Student: The target is thioredoxin from Blumeria hordei: MVIHTITSLDGYRELVRNHERVVVQFTADWCGPCKTIAPKLQELSEEFKNIHFTSANVDHSLDLCAEFNIKSIPSFIAVKNGNKNGHIVGGSYSSLRQIIEDLARP

The starting nanobody, numbered sequentially along its chain, is: QVQLVESGGRLVQTGGSLRLSCAASGDTDRIRAVGWFRQAPGKEREFVAAITWRGGSTYYADSVAGRFTISRDNAKNTVALQMNSLKPEDTAIYYCAAIARGVDDKAVLYWGQGTQVTVSS

This is the structural model for those sequences.
Amino acid sequence: MVIHTITSLDGYRELVRNHERVVVQFTADWCGPCKTIAPKLQELSEEFKNIHFTSANVDHSLDLCAEFNIKSIPSFIAVKNGNKNGHIVGGSYSSLRQIIEDLARP
Amino acid sequence: QVQLVESGGRLVQTGGSLRLSCAASGDTDRIRAVGWFRQAPGKEREFVAAITWRGGSTYYADSVAGRFTISRDNAKNTVALQMNSLKPEDTAIYYCAAIARGVDDKAVLYWGQGTQVTVSS
């Protein structure tokens, strides 16, 4: 498994200081579309090894949800060199793949 | 829809204690977690404490750990923040926030209007 859990805003900040390319998925156990996209995110994490893939459970990450103004799940934030590089809402694989491909570019 | 109303903010002396309350109304069965944020003049809003609706797990910002306690009163759909050993640095508008499950598996973030806490020297 190459998807790492983050639980706090401080943990997120440390992560983006140490990794050039990061993806954060906002998810929850009660979210059907999140379960549907999960296998696809796992496949992407194995394909794009220059990206650090992470997951935040909204039930335990209110500080992160507030920081990124999360209004729907699943949501994905792409971060490059510590800066927000992209943001998608919903479980569309084509949208997720697009943002990941954009993030992976040199 | 969820509505959040904070109360209990006032002027207190350094070293004093204060209890804030956040009353939730509306679709409260959908709430997953409730917490407190604060914003001092000229500063960004910062996280203070949160409690999960199921299981009652709590977590705190480092700056308040050991001094503040968050709790839930299940009978009244309220969340309280007990603030002890208050410092001038705790002066801020305190906001209640909730993350809730929406009708279509969305996560929805709700905010209260805020309550002022002032800690004098």
């Amino acid at each position: 498994m190459v998807i790492h859990t983050i639980t706090s805003l401080d943990g997120y900040r440390e992560l983006v200081r140490n990794h050039e390319r990061v993806v954060v998925q906002f998810t929850a156990d009660w979210c059907g579309p999140c379960k549907t996209i999960a296998p696809k995110l796992q496949e992407l994490s194995e394909e794009f090894k220059n990206i650090h893939f992470t997951s935040a459970n909204v039930d335990h990450s209110l500080d992160l949800c507030a920081e990124f103004n999360i209004k729907s799940i699943p949501s994905f934030i792409a971060v490059k060199n510590g800066n927000k590089n992209g943001h998608i809402v919903g479980g569309s694989y084509s949208s997720l793949r697009q943002i990941i491909e954009d993030l992976a570019r040199p | 829809q969820v509505q959040l109303v904070e109360s209990g903010g006032r002027l207190v002396q350094t070293g004093g204690s204060l209890r804030l309350s956040c009353a939730a109304s509306g679709d409260t069965d959908r709430i997953r977690a409730v917490g407190w944020f604060r914003q001092a003049p000229g500063k960004e809003r910062e996280f203070v404490a949160a409690i999960t609706w199921r299981g009652g797990s709590t977590y705190y910002a480092d700056s308040v750990a050991g001094r503040f306690t968050i709790s839930r009163d299940n009978a009244k759909n309220t969340v309280a923040l007990q603030m002890n050993s208050l410092k001038p640095e705790d002066t801020a508008i305190y906001y209640c926030a909730a993350i809730a499950r929406g009708v279509d598996d969305k996560a929805v973030l709700y905010w209260g209007q805020g309550t002022q806490v002032t800690v004098s020297s």

Tutor: All structures and binding changes here are computed, reflecting how a prediction model judges each variant's interface.

Student: Does A107L, in the binder's CDR3, tighten or loosen predicted binding?

Tutor: It tightens it, and this becomes the baseline. Alanine touches the target's I73, whereas leucine reaches W30, V58, I70 and K71 and forms a backbone hydrogen bond with K71. The binder's W111 loses contact with target A66, but filling a largely hydrophobic patch apparently outweighs that.

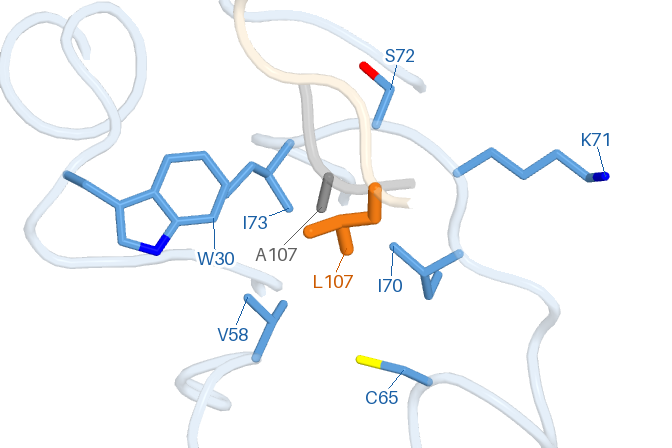
A107L beside target W30, V58, I70 and K71, with the old side chain gray, the new one orange and target residues blue. Only one of the repeated predictions is pictured each time, with dashes for its possible hydrogen bonds; the description keeps to bonds found in a majority of the models.

Student: Is binding diminished with K106N and L107Q, both in CDR3?

Tutor: Yes, the prediction is weaker. K106 rests against target S72, but both replacements only graze K71 and S72. Leucine's hydrophobic contacts and backbone bond disappear, and CDR2 loses contacts with target H60 and L62. Polar glutamine probably suits the patch poorly, though either mutation could contribute.

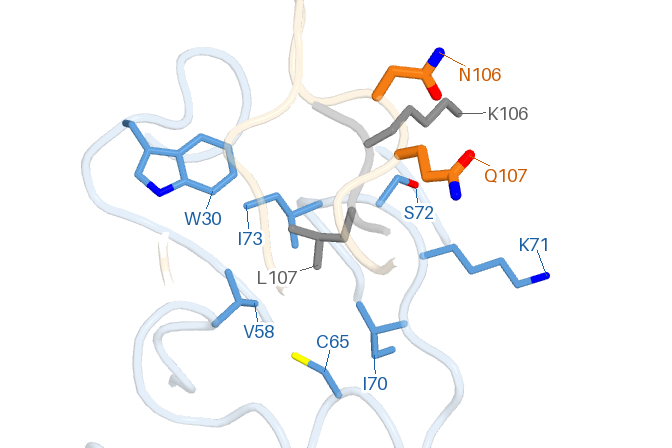
L107Q and K106N near target W30, V58, K71 and S72.

Student: Would a candidate with A33L in CDR1 and K106R bind less well than the baseline?

Tutor: Yes, less well in the model. Alanine hardly reaches target D59, while leucine contacts D59, H60, S61 and L62. However, arginine gives up lysine's firm contact with S72, and the binder's T52 loses target H60. Added contact alone guarantees nothing.

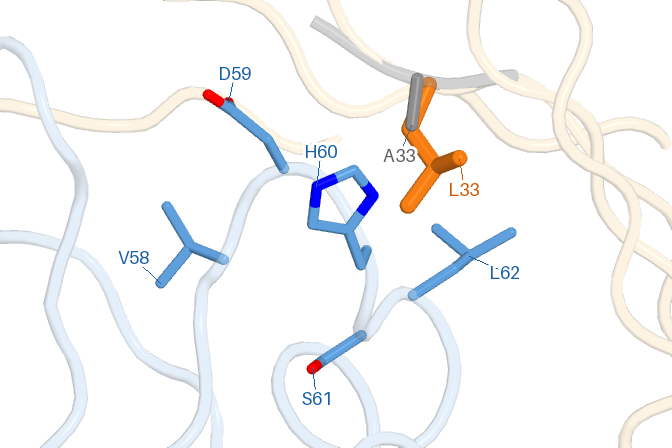
A33L beside target D59, H60, S61 and L62.

Student: Which way does binding move with G35A in CDR1 and I99V in CDR3?

Tutor: Toward much looser predicted binding, with no reliable placement of the nanobody. In the baseline, G35 skims target L62, and I99 lies against L62 and C65. Valine may reach too little, or alanine may crowd a spot that fits glycine.

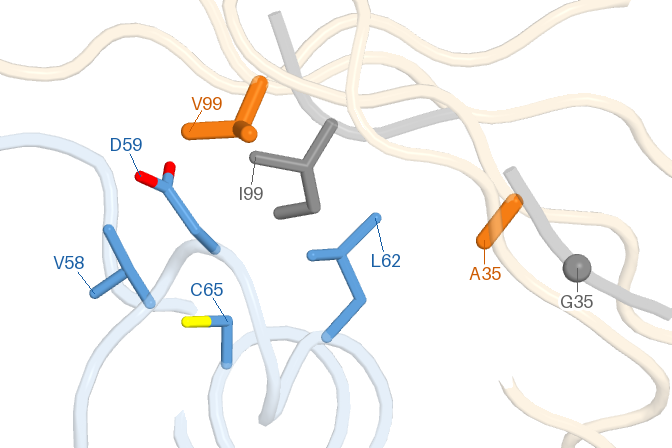
I99V and G35A near target V58, L62 and C65.

Student: Do D105N and K106R, in CDR3, diminish binding?

Tutor: No, it is predicted to be about the same, so the baseline stays. Asparagine keeps aspartate's contact with target P33 and its backbone hydrogen bond with I73, and also leans against I73. Arginine again only brushes the target. The charge at 105 seems dispensable.

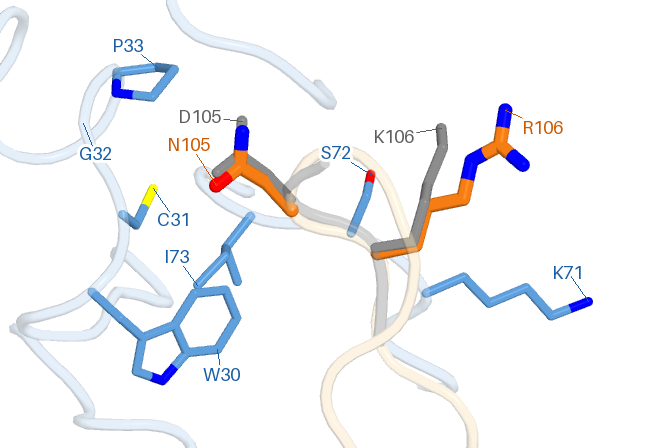
D105N and K106R near target P33, K71, S72 and I73.

Student: Would L107D bind less well than the baseline?

Tutor: Far less well, by prediction, and the model cannot settle on a complex. Leucine's place among target W30, V58 and I70 would go to a charged carboxylate, which is probably too costly to strip of water there.

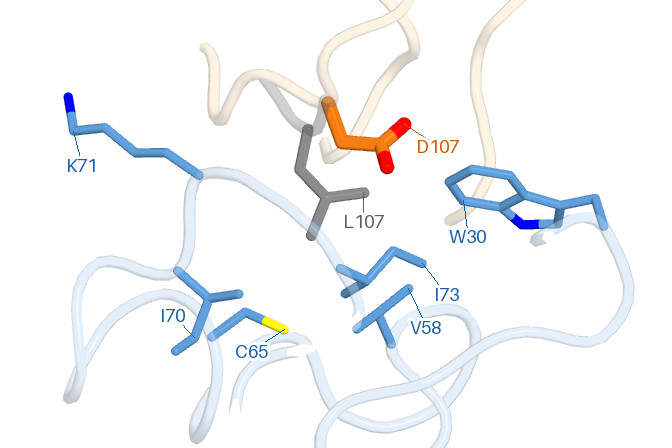
L107D, laid onto the earlier design's pose, near target W30, V58 and I70.

Student: With A33K and D105M, is binding tightened or loosened?

Tutor: Greatly loosened, going by the model, which finds no dependable arrangement. A33 sits near target D59, so lysine might seem a natural partner, while methionine replaces the small polar residue beside P33 and I73. Without trustworthy new contacts, I cannot say which does the damage.

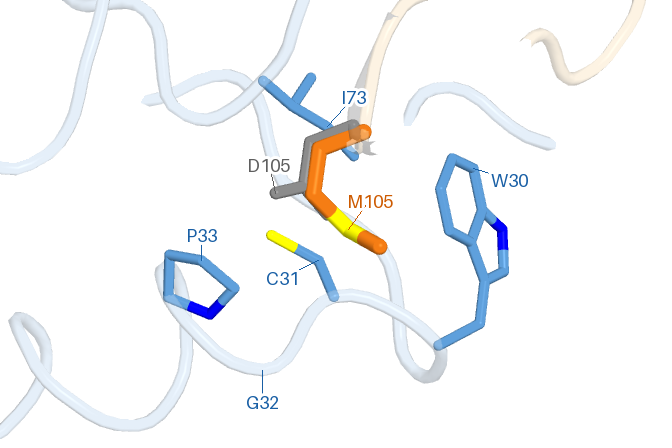
D105M near target W30, P33 and I73.

Student: Is binding diminished by R32P in CDR1 together with D105Y?

Tutor: Yes, the predicted loss is large, and the docking becomes uncertain. The binder's R32 forms a salt bridge with target D59, which proline cannot do. Tyrosine may also be too bulky for aspartate's place by P33.

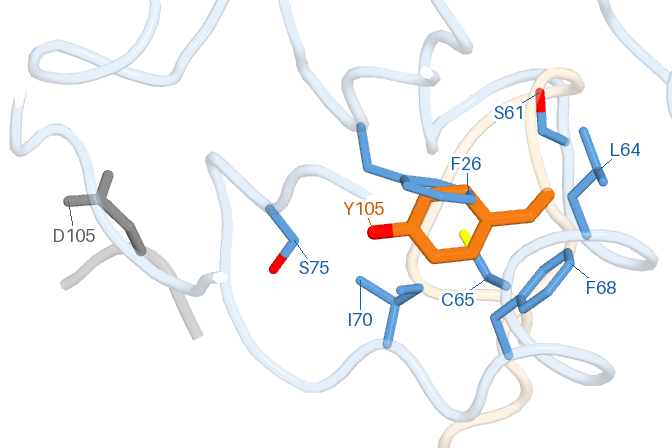
D105Y, laid onto the earlier design's pose, with target F26, L64, C65 and F68.

Student: Would R32L with I99W fall short of the baseline?

Tutor: Yes, far short in the prediction, with no convincing binding mode. Leucine cannot keep the salt bridge to target D59, and tryptophan may overfill isoleucine's space against L62 and C65.

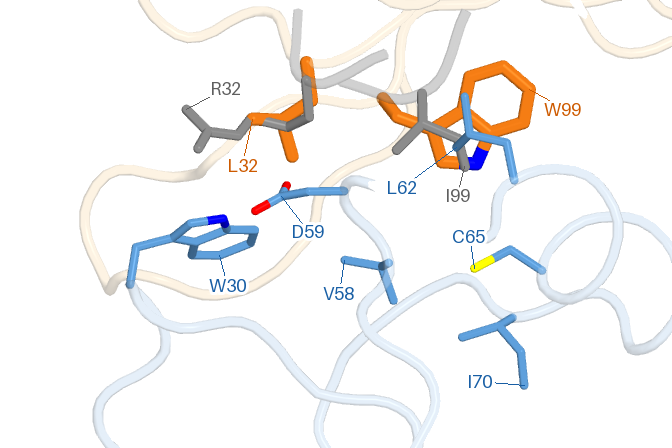
I99W and R32L near target D59, L62 and C65.

Student: Does R101D, in CDR3, tighten or loosen binding?

Tutor: It loosens predicted binding sharply. Arginine lies against target W30, which aspartate scarcely reaches, and the binder's L107 loses target I70. Gains elsewhere, including R32 meeting W30, do not compensate. A long, positive side chain plausibly suits the electron-rich tryptophan ring better than a short, negative one.

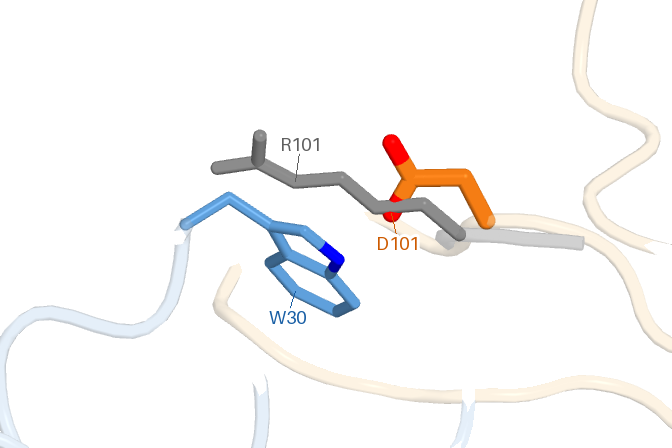
R101D beside target W30.

Student: Is binding diminished with A33M and I99L?

Tutor: No, it is predicted to be enhanced, and both mutations enter the baseline. Methionine spans target D59, H60, S61 and L62, where alanine hardly touched. At 99, leucine keeps C65 and trades L62 for V58. The earlier L33 reached the same residues in a weaker candidate, so methionine's flexibility or the partner mutations may make the difference.

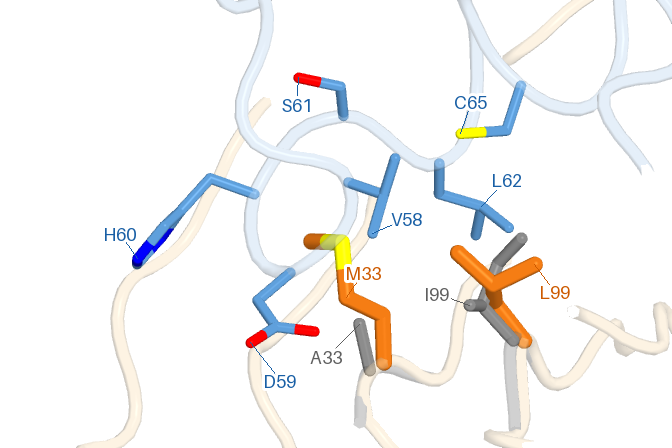
A33M and I99L beside target V58, D59, H60, L62 and C65.

Student: Would V34M in CDR1, with L99I, bind less well than this baseline?

Tutor: Yes, it is expected to. Both valine and methionine at 34 only skim target L62. Isoleucine at 99 swaps V58 back for L62, and the binder's M33 loses target D59. That hints that L99 and M33 fit well together, although V34M clouds the comparison.

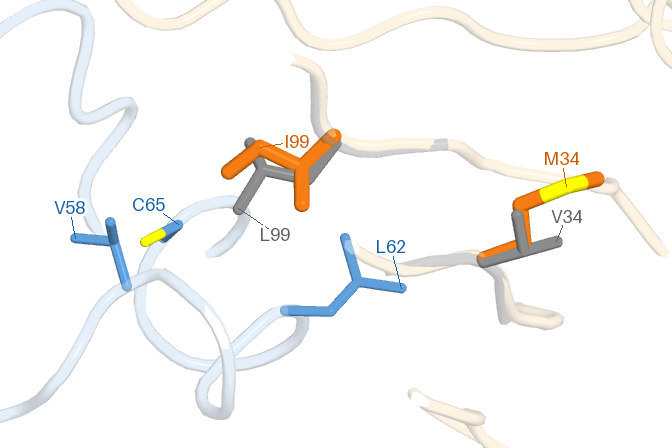
L99I and V34M near target V58, L62 and C65.

Student: What about M33S with K106W, tighter or looser?

Tutor: Much looser, as modelled. Serine keeps none of methionine's hold on target D59 through L62, and the binder's Y59 loses its hydrogen bond to target H60. Tryptophan contacts K71, which lysine only brushed, but that seemingly cannot make up for the losses.

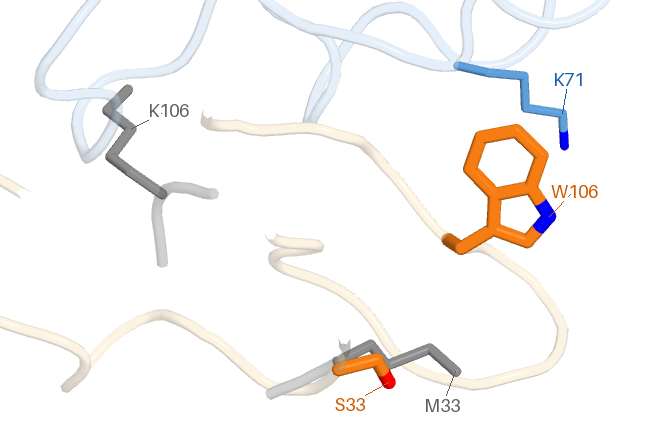
M33S and K106W, with the old binder laid onto the new pose and target K71 drawn.

Student: Do A50I in CDR2 and L107Y diminish binding?

Tutor: Yes, heavily in the prediction, leaving no credible complex. A50 already touches target L62, and L107 fits against W30, V58 and K71. Both replacements are larger, so crowding at either site is plausible.

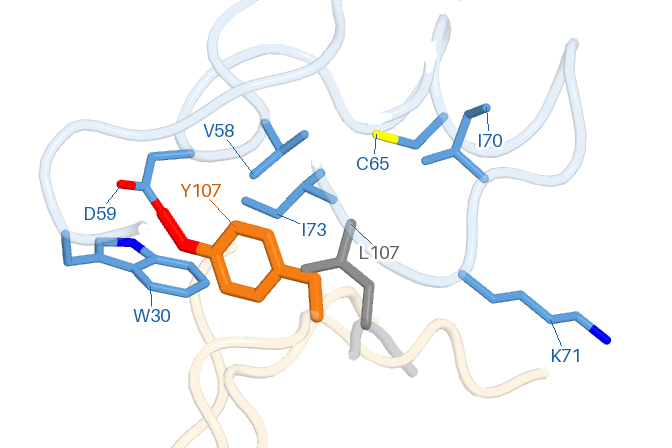
L107Y near target W30, V58, I70 and K71.

Student: Would D105E with L107H bind less well than the baseline?

Tutor: Much less well, the model suggests, and it cannot place the binder with confidence. The original residues make backbone hydrogen bonds to target I73 and K71 respectively. A longer acid and a polar ring in place of leucine might unseat that stretch of CDR3.

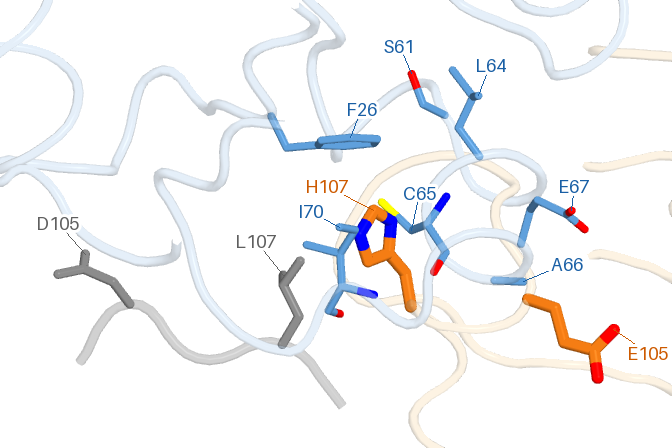
L107H and D105E, laid onto the earlier design's pose, with target L64, C65, A66 and I70.

Student: With D105N and L109I, both in CDR3, is binding tightened or loosened?

Tutor: Tightened, by the look of the prediction, and both join the baseline. Asparagine preserves aspartate's contacts with target P33 and I73, including the backbone bond. Isoleucine keeps leucine's contact with A66 and adds C65. That extra hydrophobic contact may explain the gain, but neither mutation appears alone.

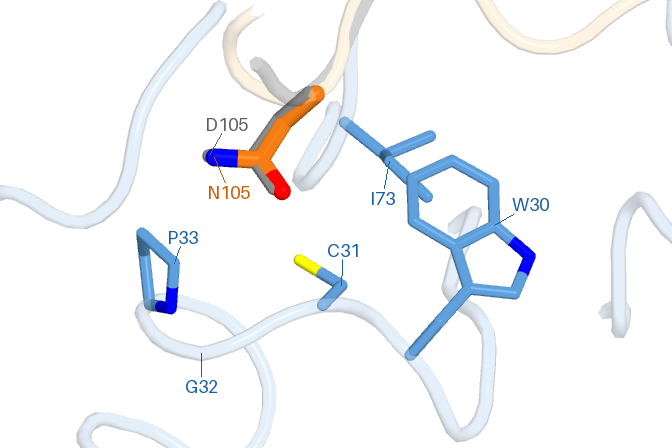
D105N beside target P33 and I73.

Student: Is binding diminished by T52N in CDR2?

Tutor: No, predicted binding is about the same, and the baseline keeps T52. Threonine grazes target D59 and H60, while asparagine hydrogen-bonds to the D59 backbone. That bond may merely replace one with water.

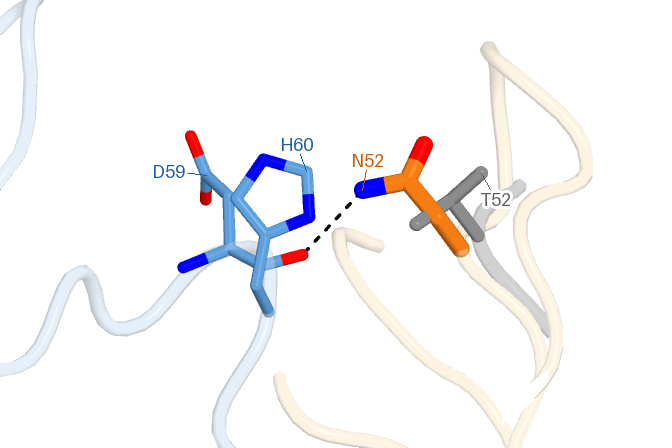
T52N beside target D59 and H60.

Student: Which design is best overall?

Tutor: The one carrying A33M, I99L, D105N, A107L and L109I. It is predicted to bind far better than the start, with a confidently modelled interface: QVQLVESGGRLVQTGGSLRLSCAASGDTDRIRMVGWFRQAPGKEREFVAAITWRGGSTYYADSVAGRFTISRDNAKNTVALQMNSLKPEDTAIYYCAALARGVDNKLVIYWGQGTQVTVSS

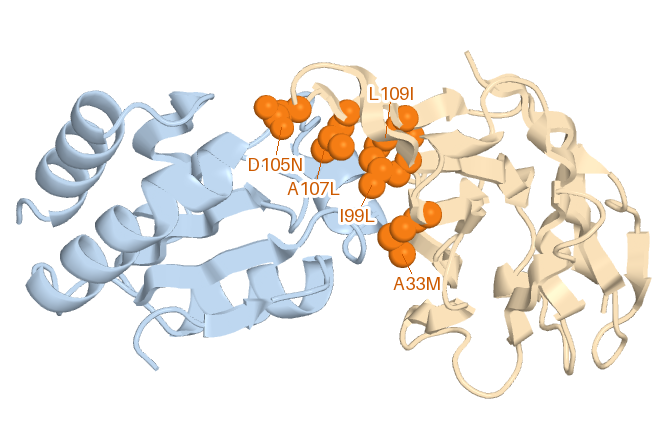
The final complex, with the target pale blue, the binder pale orange and side chains that differ from the start as orange spheres.

Student: So what does this target want from a binder?

Tutor: The predictions favor medium-sized hydrophobic side chains: leucine at 107 against target W30 and V58, methionine at 33 along D59 through L62, and isoleucine at 109 against C65 and A66, with leucine at 99. Of these, only L107 shows its benefit in isolation. They also favor arginine at 101 against W30 and, less certainly, arginine at 32 for the D59 salt bridge and asparagine or aspartate at 105, whose backbone bonds to I73.

The binder's F37, F47, A50 and Y59 complete the interface along target H60 through A66. The clearest things to avoid are acidic residues at 101 and 107. Polar or aromatic replacements at 107, longer side chains at 105 and extra bulk at 35, 50 or 99 also look unfavorable, though that evidence comes from paired mutations.